Designing a minibinder for the damage-inducible protein CinA

The target is CinA from Bacillota, possibly a single domain of it: MAQLDEGILNLVRLVKGVMGERRETLSSCESLTGGLFGAYICSVPGASDFYRGGAITYCDSVKNRLGVSAEVLKTKTAISGECAEEMALAAARFTDSDWCVSFTVNAGPTAQDHAPVGCVFIGVAYHGRVKVSRLQLEGERNDLRLECVREGLRLLCHALADAA

The starting design is a minibinder of 76 residues: MKNYMSKEDLIDVFFDLYKQFGEKFKDSPDFQELMEKFKEIIKEYRKAAGDPDKADEIIAKLMRFLLFIIKYFWDI

The two are predicted to dock like this:
Amino acid sequence: MAQLDEGILNLVRLVKGVMGERRETLSSCESLTGGLFGAYICSVPGASDFYRGGAITYCDSVKNRLGVSAEVLKTKTAISGECAEEMALAAARFTDSDWCVSFTVNAGPTAQDHAPVGCVFIGVAYHGRVKVSRLQLEGERNDLRLECVREGLRLLCHALADAA
Amino acid sequence: MKNYMSKEDLIDVFFDLYKQFGEKFKDSPDFQELMEKFKEIIKEYRKAAGDPDKADEIIAKLMRFLLFIIKYFWDI
């Protein structure tokens, strides 16, 4: 089995502990990360106590089928804060979860609209409200995927600290 | 109630955060104060041996403390 990043695993363990204390649930909606966020969550024993699952909405039509509006996809594109927001809300509804983390990313090789390579939008949803963060990350494709997972967990932890 | 995070898990998270931030913030009085507070909470946990309800409360306190470190010291 490929070696997992221990720092990311430790963040997952913290999220598990906090979700357990709150008696709340988590979901995810991924694009470029391709299930990597969910895979890290599921690698920690007891993840089924709080992680309800998610969706991998790798293309626009799948995003739309999940619940991202055609208007947002046409006017803002998939690589936007608006799309990340709707992805998180849609997956939270789909999974009936309290929290959702969503990811949409330009992995290149070229800039897309106003979204340079490495431009990432991460949404953190809680009961119908979403905080979206725009990040500029560095690295090759798989470095970007892993850093997205780390940043998603950091932003989730930030939101959990605020909700306390 | 069941605590979903062991003391060992909490210590592992703490050491990862310290390893990540320690060099950058080693001279920060705020960071030094937080490190001392973490040590104090660990001592409190050890004193709670034999009282499961108090130990669970202290584990929850440690989790919130680690979230606080992430919120205020893990910047882009």

The site is mainly helical. One stretch of the target supplies Asn10, Leu11, Arg13, Leu14, Gly17, Val18, Gly20 and Glu21, and another supplies Arg150, Arg154, Cys157, His158, Leu160, Ala161 and Asp162. The binder meets them with its first and third helices and the loops at either end of its chain.

All structures and binding effects described here are computed, and none has been measured. Each candidate is made from the baseline, the best design up to that point, and compared with it.

What happens with threonine in place of the binder's Tyr4 and valine in place of Lys71? Predicted binding is weaker, so the baseline stays. Tyr4, in the opening loop, lay against the target's Gly17 and Gly20, while threonine finds no lasting contact. In the third helix, Val71 still touches the target's His158 but gives up the packing on Ala161 and the salt bridge to Asp162. The binder's Asp16 also loses its hydrogen bond to the target's Asn10. Any of these losses could contribute.

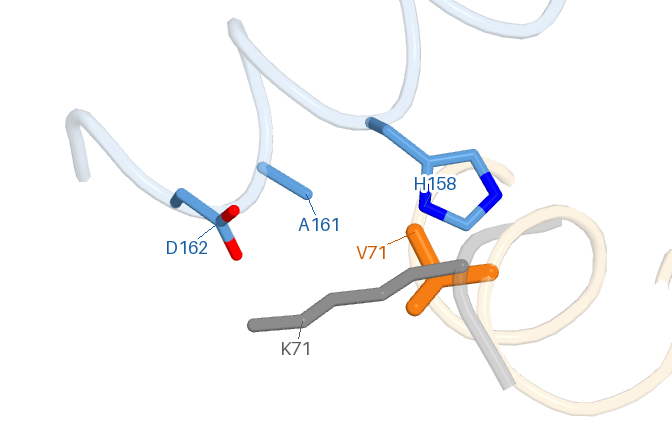
Valine in place of Lys71 near the target's His158, Ala161 and Asp162, with the old side chain gray, the new one orange and target residues blue. These views use one predicted model apiece and draw its polar contacts as dashes; some don't hold up in repeat predictions, and the text doesn't count them.

How does the binder fare with serine in place of Tyr4, lysine in place of Leu67 and phenylalanine in place of Trp74? It comes out far behind in the prediction, with no reliable bound arrangement. The binder's Leu67 sat among the target's Leu14, Val18, Cys157, Leu160 and Ala161, a nonpolar patch that probably suits a charge poorly. Trp74, in the closing loop, covered the target's Leu11, Arg150 and Arg154, and phenylalanine offers less surface. The swaps' effects cannot be separated.

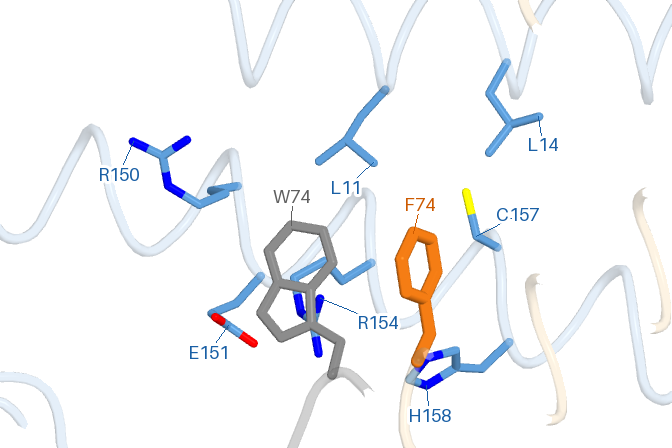
Phenylalanine in place of Trp74, with target residues including Leu11, Arg150 and Arg154.

What about glutamine in place of the binder's Asp9 and alanine in place of Ile42? The modelled interaction gets stronger, and both swaps enter the baseline. Asp9, in the first helix, only grazed the target's Arg13, whereas the longer glutamine packs against it. That reach may explain the gain, though position 42 in the second helix, which has no steady target contact either way, could act indirectly.

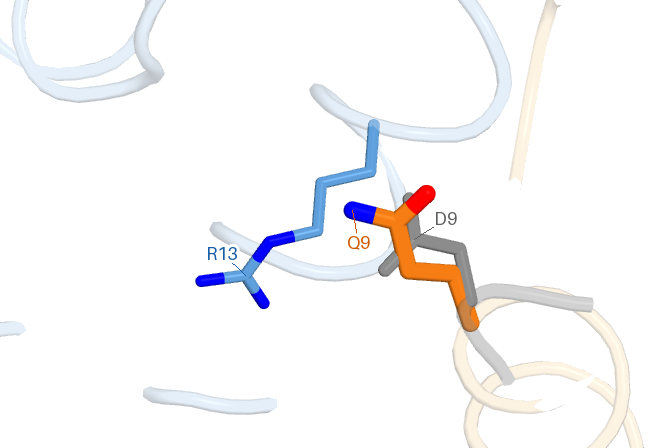
Glutamine in place of Asp9 beside the target's Arg13.

What follows from asparagine in place of the binder's Tyr4, tryptophan in place of Leu67 and valine in place of Trp74? Predicted binding is much weaker, and the complex cannot be modelled with confidence. Tryptophan is hydrophobic but may be too bulky for leucine's place by the target's Val18 and Leu160. Meanwhile valine has far less surface than Trp74 offered to the target's Leu11, Arg150 and Arg154.

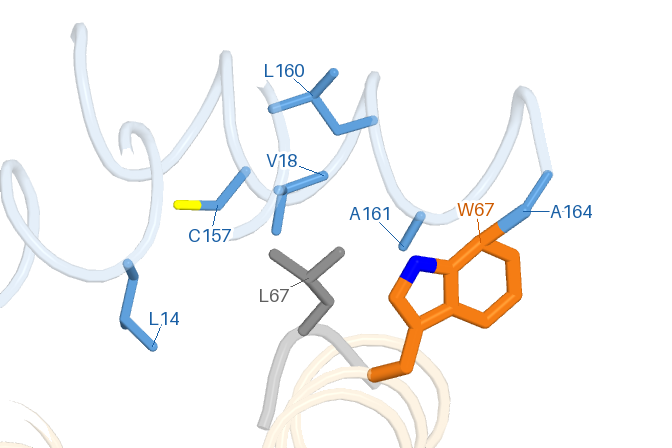
Tryptophan in place of Leu67 among the target's Leu14, Val18, Cys157, Leu160 and Ala161.

Suppose the binder takes glutamate in place of Tyr4 and threonine in place of Val13? This candidate falls far behind in the prediction. Tyr4 rested on the target's Gly17, Gly20 and Glu21, while glutamate only brushes Lys16. In the binder's first helix, Val13 packed on the target's Asn10 and Leu14, and threonine keeps just Asn10. Threonine has a hydroxyl where valine has a methyl, plausibly a poor match for leucine, although this pair cannot show which swap is responsible.

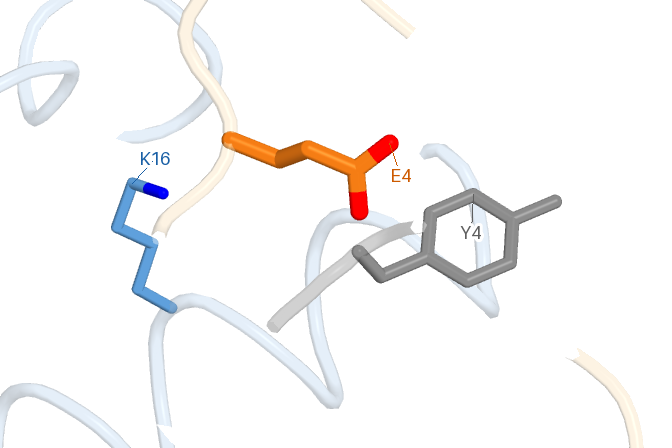
Glutamate in place of Tyr4 near the target's Lys16, with the old binder laid onto the new pose.

What do methionine in place of the binder's Asp16 and arginine in place of Ile76 do? The candidate comes out ahead in the prediction, and both are carried forward. Asp16, in the first helix, made a hydrogen bond to the target's Asn10. Methionine trades that for packing along Gly7, Asn10 and Leu11, suggesting that a flexible nonpolar chain suits this spot. The swap at the binder's last residue makes no steady target contact, but may still contribute.

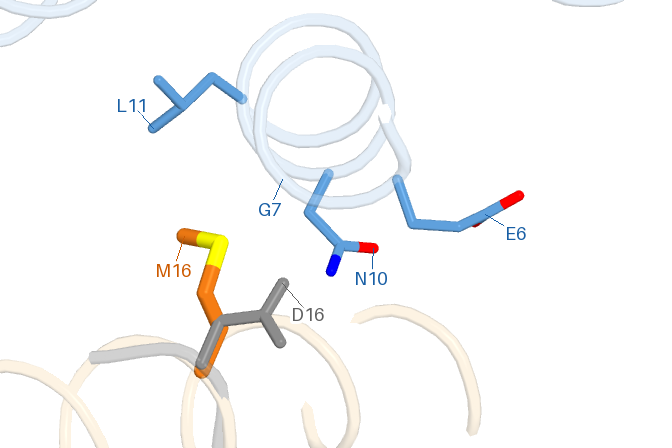
Methionine in place of Asp16 beside the target's Glu6, Gly7, Asn10 and Leu11.

And asparagine in place of the binder's Tyr4, with tyrosine in place of Leu67? The modelled interaction gets much weaker, leaving no dependable placement of the binder. Tyrosine would bring a rigid ring and a hydroxyl to the nonpolar patch around the target's Leu14, Val18 and Leu160. Lysine, tryptophan and tyrosine at position 67 all accompany this result, which suggests leucine fits closely, though Tyr4 changes each time too.

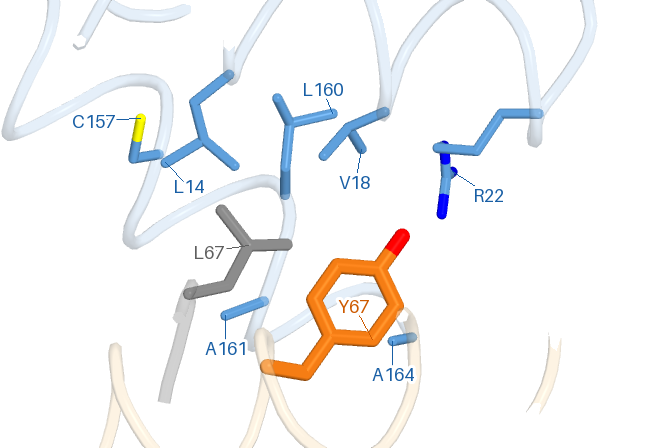
Tyrosine in place of Leu67, with target residues including Leu14, Val18, Leu160 and Ala161.

What comes of phenylalanine in place of the binder's Tyr4 and histidine in place of Phe68? Predicted binding is about the same, and neither swap is kept. Phenylalanine rests on the target's Gly17, Gly20 and Glu21 just as tyrosine did, so the hydroxyl seems dispensable. Glycines leave a helix surface open for a flat ring. In the binder's third helix, histidine loses only a faint touch on the target's Ala161.

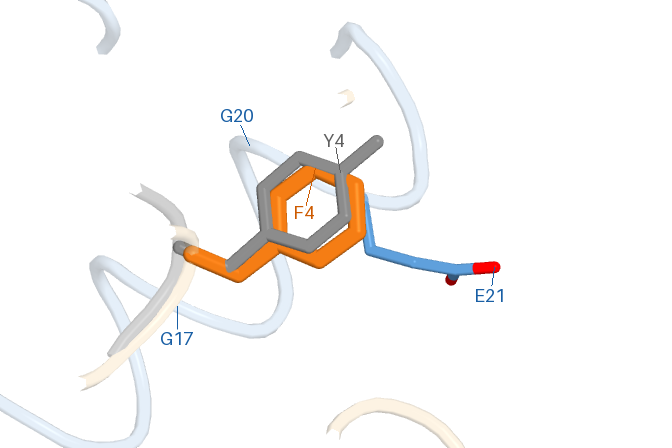
Phenylalanine in place of Tyr4 over the target's Gly17, Gly20 and Glu21.

How do leucine in place of the binder's Met5, methionine in place of Gln20 and proline in place of Ile70 turn out? Together they land far behind in the prediction, without a trustworthy bound structure. The binder's Met5 packed on the target's Arg13 and Leu14, and Ile70 on Cys157, while Gln20 had no steady contact. Proline lacks the backbone hydrogen that helices rely on, so distortion of the third helix is a plausible but unproven cause.

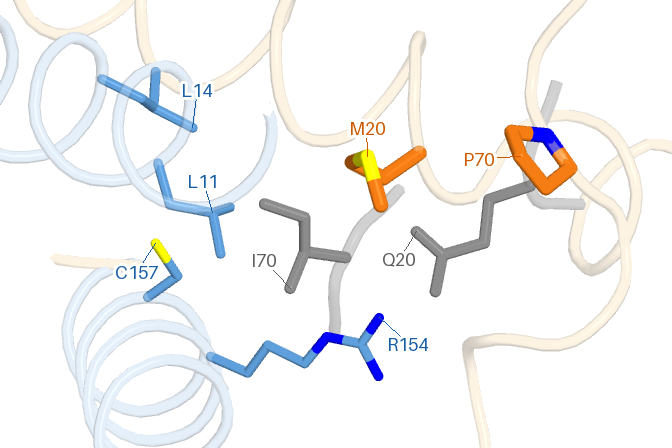
Proline in place of Ile70 and methionine in place of Gln20, with the variant laid onto the earlier design's pose near the target's Leu11, Leu14, Arg154 and Cys157.

What if the binder has lysine in place of Tyr4 and tryptophan in place of Asp12? Predicted binding is far weaker, and the binder's position becomes uncertain. Lysine removes the ring that lay over the target's Gly17 and Gly20. Asp12, in the first helix, hardly reached the target's Asn10, but a large tryptophan might crowd that edge. The old contacts do not settle the cause.

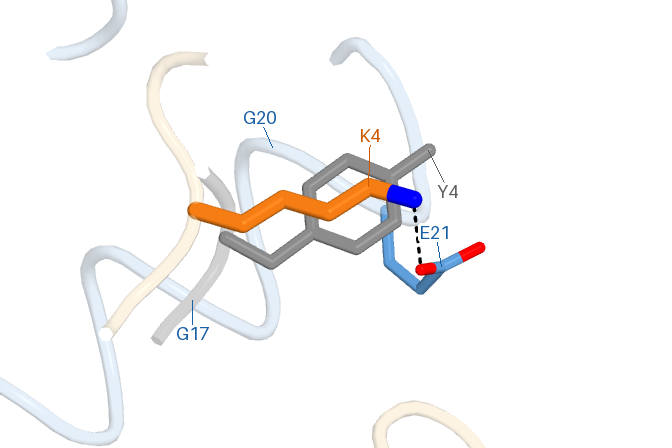
Lysine in place of Tyr4 near the target's Gly17, Gly20 and Glu21.

What is the effect of asparagine in place of the binder's Asp12, tyrosine in place of Phe25 and asparagine in place of Ser28? The modelled interaction gets stronger, and all three join the baseline. Their own contacts do not explain it: position 12 still only skims the target's Asn10, and the others make no steady contact. Elsewhere, backbone hydrogen bonds appear from the binder's Ile70 to the target's His158, and from Trp74 to Arg154 and His158, as Lys71 leaves His158. The binder may be seated a little differently.

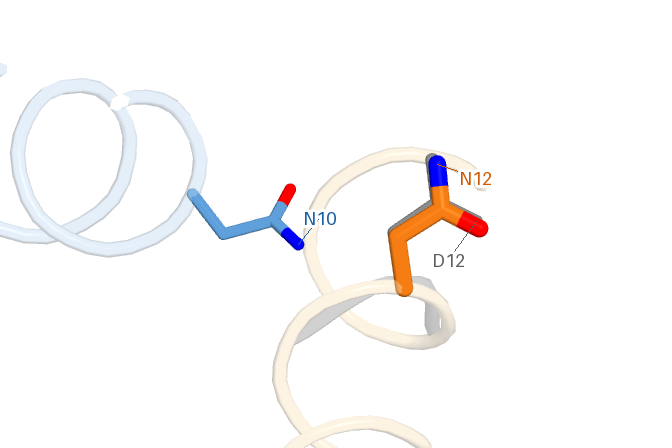
Asparagine in place of Asp12 beside the target's Asn10.

Where do threonine in place of the binder's Val13 and arginine in place of Met63 leave things? The prediction puts this candidate far behind. Met63, in the third helix, spanned the target's Leu14, Gly17, Val18 and Glu21. Arginine gains a salt bridge to Glu21 but loses Val18, and the binder's Thr13 again lets go of the target's Leu14. The new charge pair apparently does not offset the combined loss of packing.

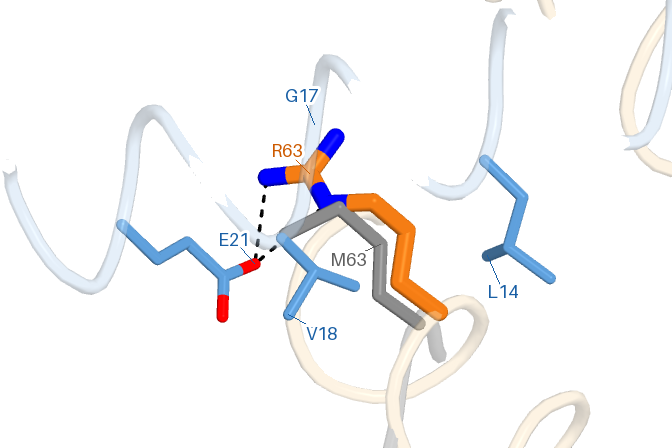
Arginine in place of Met63 beside the target's Leu14, Gly17, Val18 and Glu21.

How about isoleucine in place of the binder's Met5, with arginine in place of Met63? Predicted binding is weaker. Isoleucine, in the opening loop, keeps the target's Arg13 but exchanges Leu14 for Gly17. The binder's Arg63 pairs with the target's Glu21 and also comes off Leu14. Uncovering that leucine may be part of the cost.

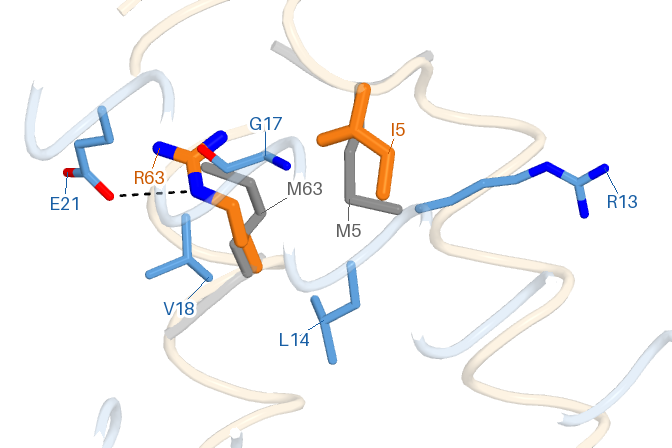
Arginine in place of Met63 and isoleucine in place of Met5, with the target's Arg13, Leu14, Gly17, Val18 and Glu21.

What results from threonine in place of the binder's Val13 and arginine in place of Asp30? The modelled interaction gets much weaker. Threonine makes only glancing contact with the target's Asn10 and Leu14, where valine packed. Position 30, in the binder's second helix, has no steady target contact before or after, so position 13 is the likelier cause.

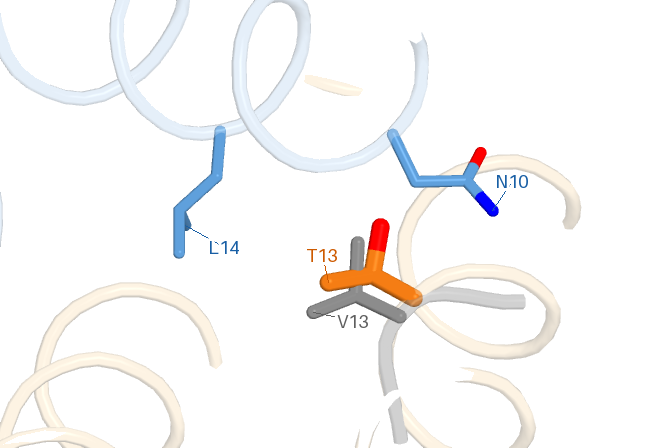
Threonine in place of Val13 near the target's Asn10 and Leu14.

And threonine in place of the binder's Val13, with glutamate in place of Arg46? This pair comes out behind in the prediction. Position 46, in the second helix, makes no steady target contact, while threonine loses the target's Leu14. The binder's Met16 also slips off the target's Asn10, and Met63 off Val18, suggesting that the loosening spreads.

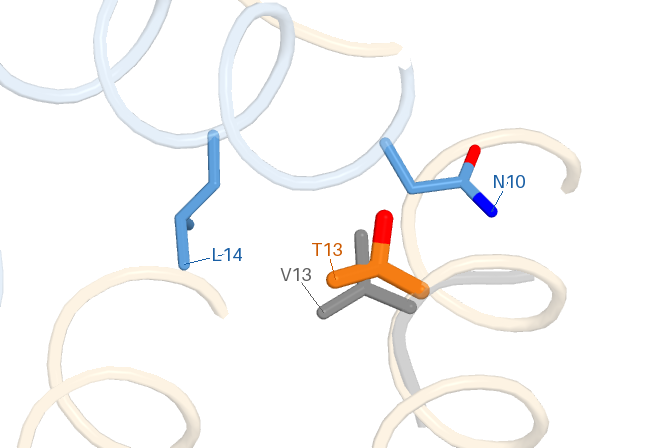
Threonine in place of Val13, shown with the target's Asn10 and Leu14.

What happens with histidine in place of the binder's Lys39, alanine in place of Lys43 and arginine in place of Met63? Predicted binding is much weaker. Neither second-helix position holds a target contact. Arginine keeps packing on the target's Leu14, Gly17 and Val18, and adds a hydrogen bond to the Gly17 backbone and a salt bridge to Glu21. The binder's Tyr4 does lose the target's Glu21, and Met16 loses Asn10, but the contacts hardly explain so large a drop.

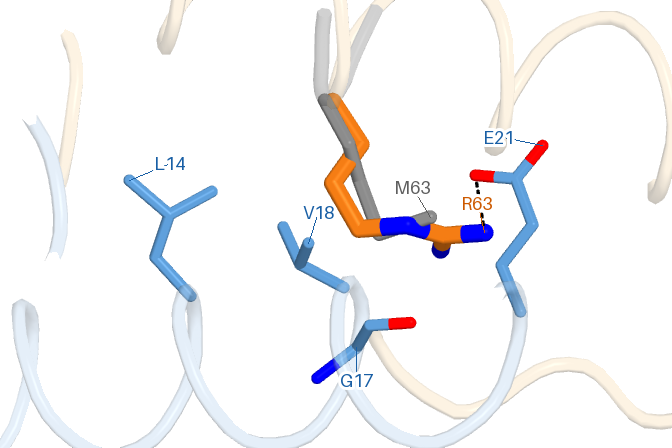
Arginine in place of Met63 among the target's Leu14, Gly17, Val18 and Glu21.

How does glutamate in place of the binder's Tyr4 combine with arginine in place of Met63? The candidate comes out about level in the prediction, and the baseline stays. Glutamate has no lasting contact, and the binder's Met5 loses the target's Arg13 and Leu14. Arginine packs on the target's Leu14, Gly17 and Val18 and pairs with Glu21, and the binder's Lys2 no longer sits near the target's like-charged Arg23. Gains and losses may cancel. Evidently, neither swap always harms predicted binding.

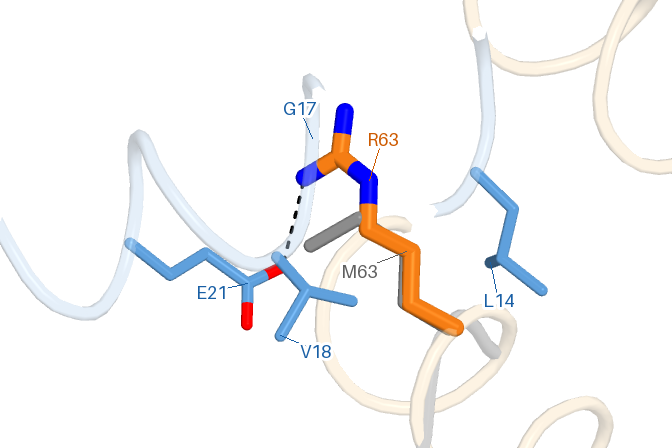
Arginine in place of Met63, shown with the target's Leu14, Gly17, Val18 and Glu21.

What about threonine in place of the binder's Val13 and leucine in place of Ala48? The modelled interaction gets far weaker. Position 48, in the second helix, has no steady target contact. Threonine once more loses the target's Leu14, and the binder's Met63 comes away from the target's Val18 and Glu21. Threonine here never appears alone, but falling behind with every partner swap points to a preference for valine's nonpolar surface.

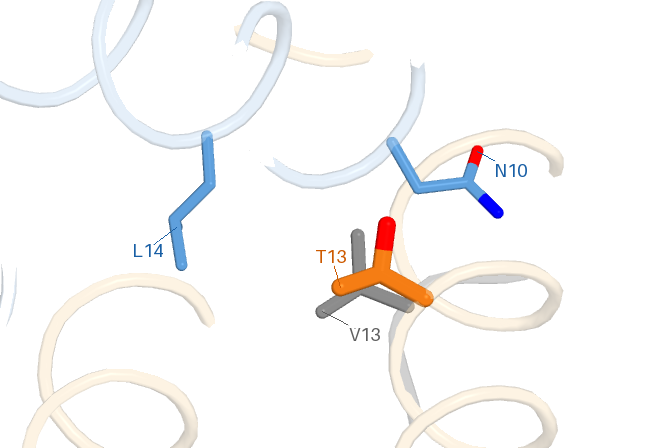
Threonine in place of Val13 beside the target's Asn10 and Leu14.

What changes with aspartate in place of the binder's Asn12 and leucine in place of Arg64? Predicted binding is essentially unchanged, and neither is kept. Before and after, position 12 only grazes the target's Asn10, and position 64, in the third helix, only grazes Ala164. The binder's Ile70 and Trp74 lose their backbone hydrogen bonds to the target's His158, while Tyr4 gains one to Lys16. Asparagine at position 12 thus seems inessential.

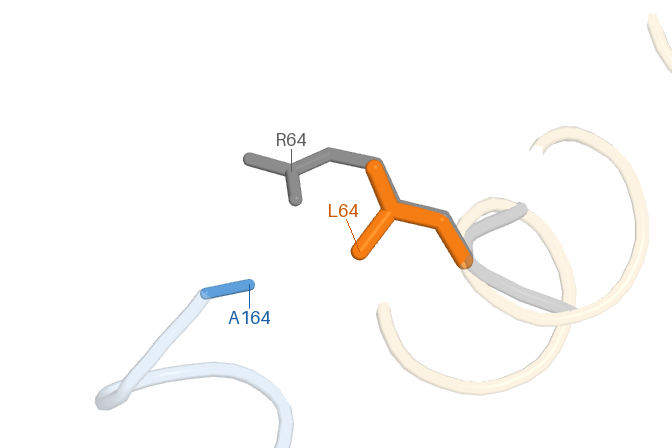
Leucine in place of Arg64 near the target's Ala164.

The best design overall carries Gln9, Asn12, Met16, Tyr25, Asn28, Ala42 and Arg76. It comes out far ahead of the start in the prediction, with a confidently modelled interface: MKNYMSKEQLINVFFMLYKQFGEKYKDNPDFQELMEKFKEIAKEYRKAAGDPDKADEIIAKLMRFLLFIIKYFWDR

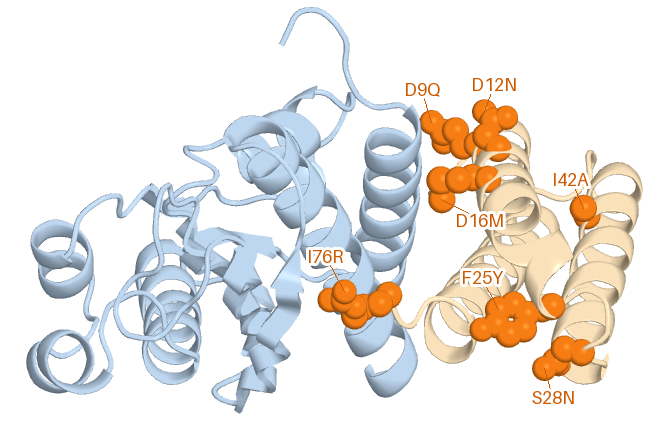
The whole final complex, with the target pale blue, the binder pale orange and side chains that differ from the start as orange spheres.

What does this target want from a binder? The predictions favor close nonpolar packing around the target's Leu14, Val18 and Cys157. The binder supplies it through Val13, Met63, Leu66, Leu67 and Ile70, flanked by Met5 and the broad ring of Trp74, with Lys71 pairing with the target's Asp162. At the rim, they favor longer uncharged side chains: Gln9 against the target's Arg13, and Met16 along Gly7, Asn10 and Leu11. Either tyrosine or phenylalanine serves at binder position 4, and one candidate holds level without a ring there.

The predictions argue against threonine at binder position 13, a charge or large ring at 67, and proline at 70. Arginine at 63 never comes out ahead, despite its salt bridge. Since every swap comes with others, these preferences remain inferences, and the best supported is to keep valine at position 13 packed against the target's Leu14.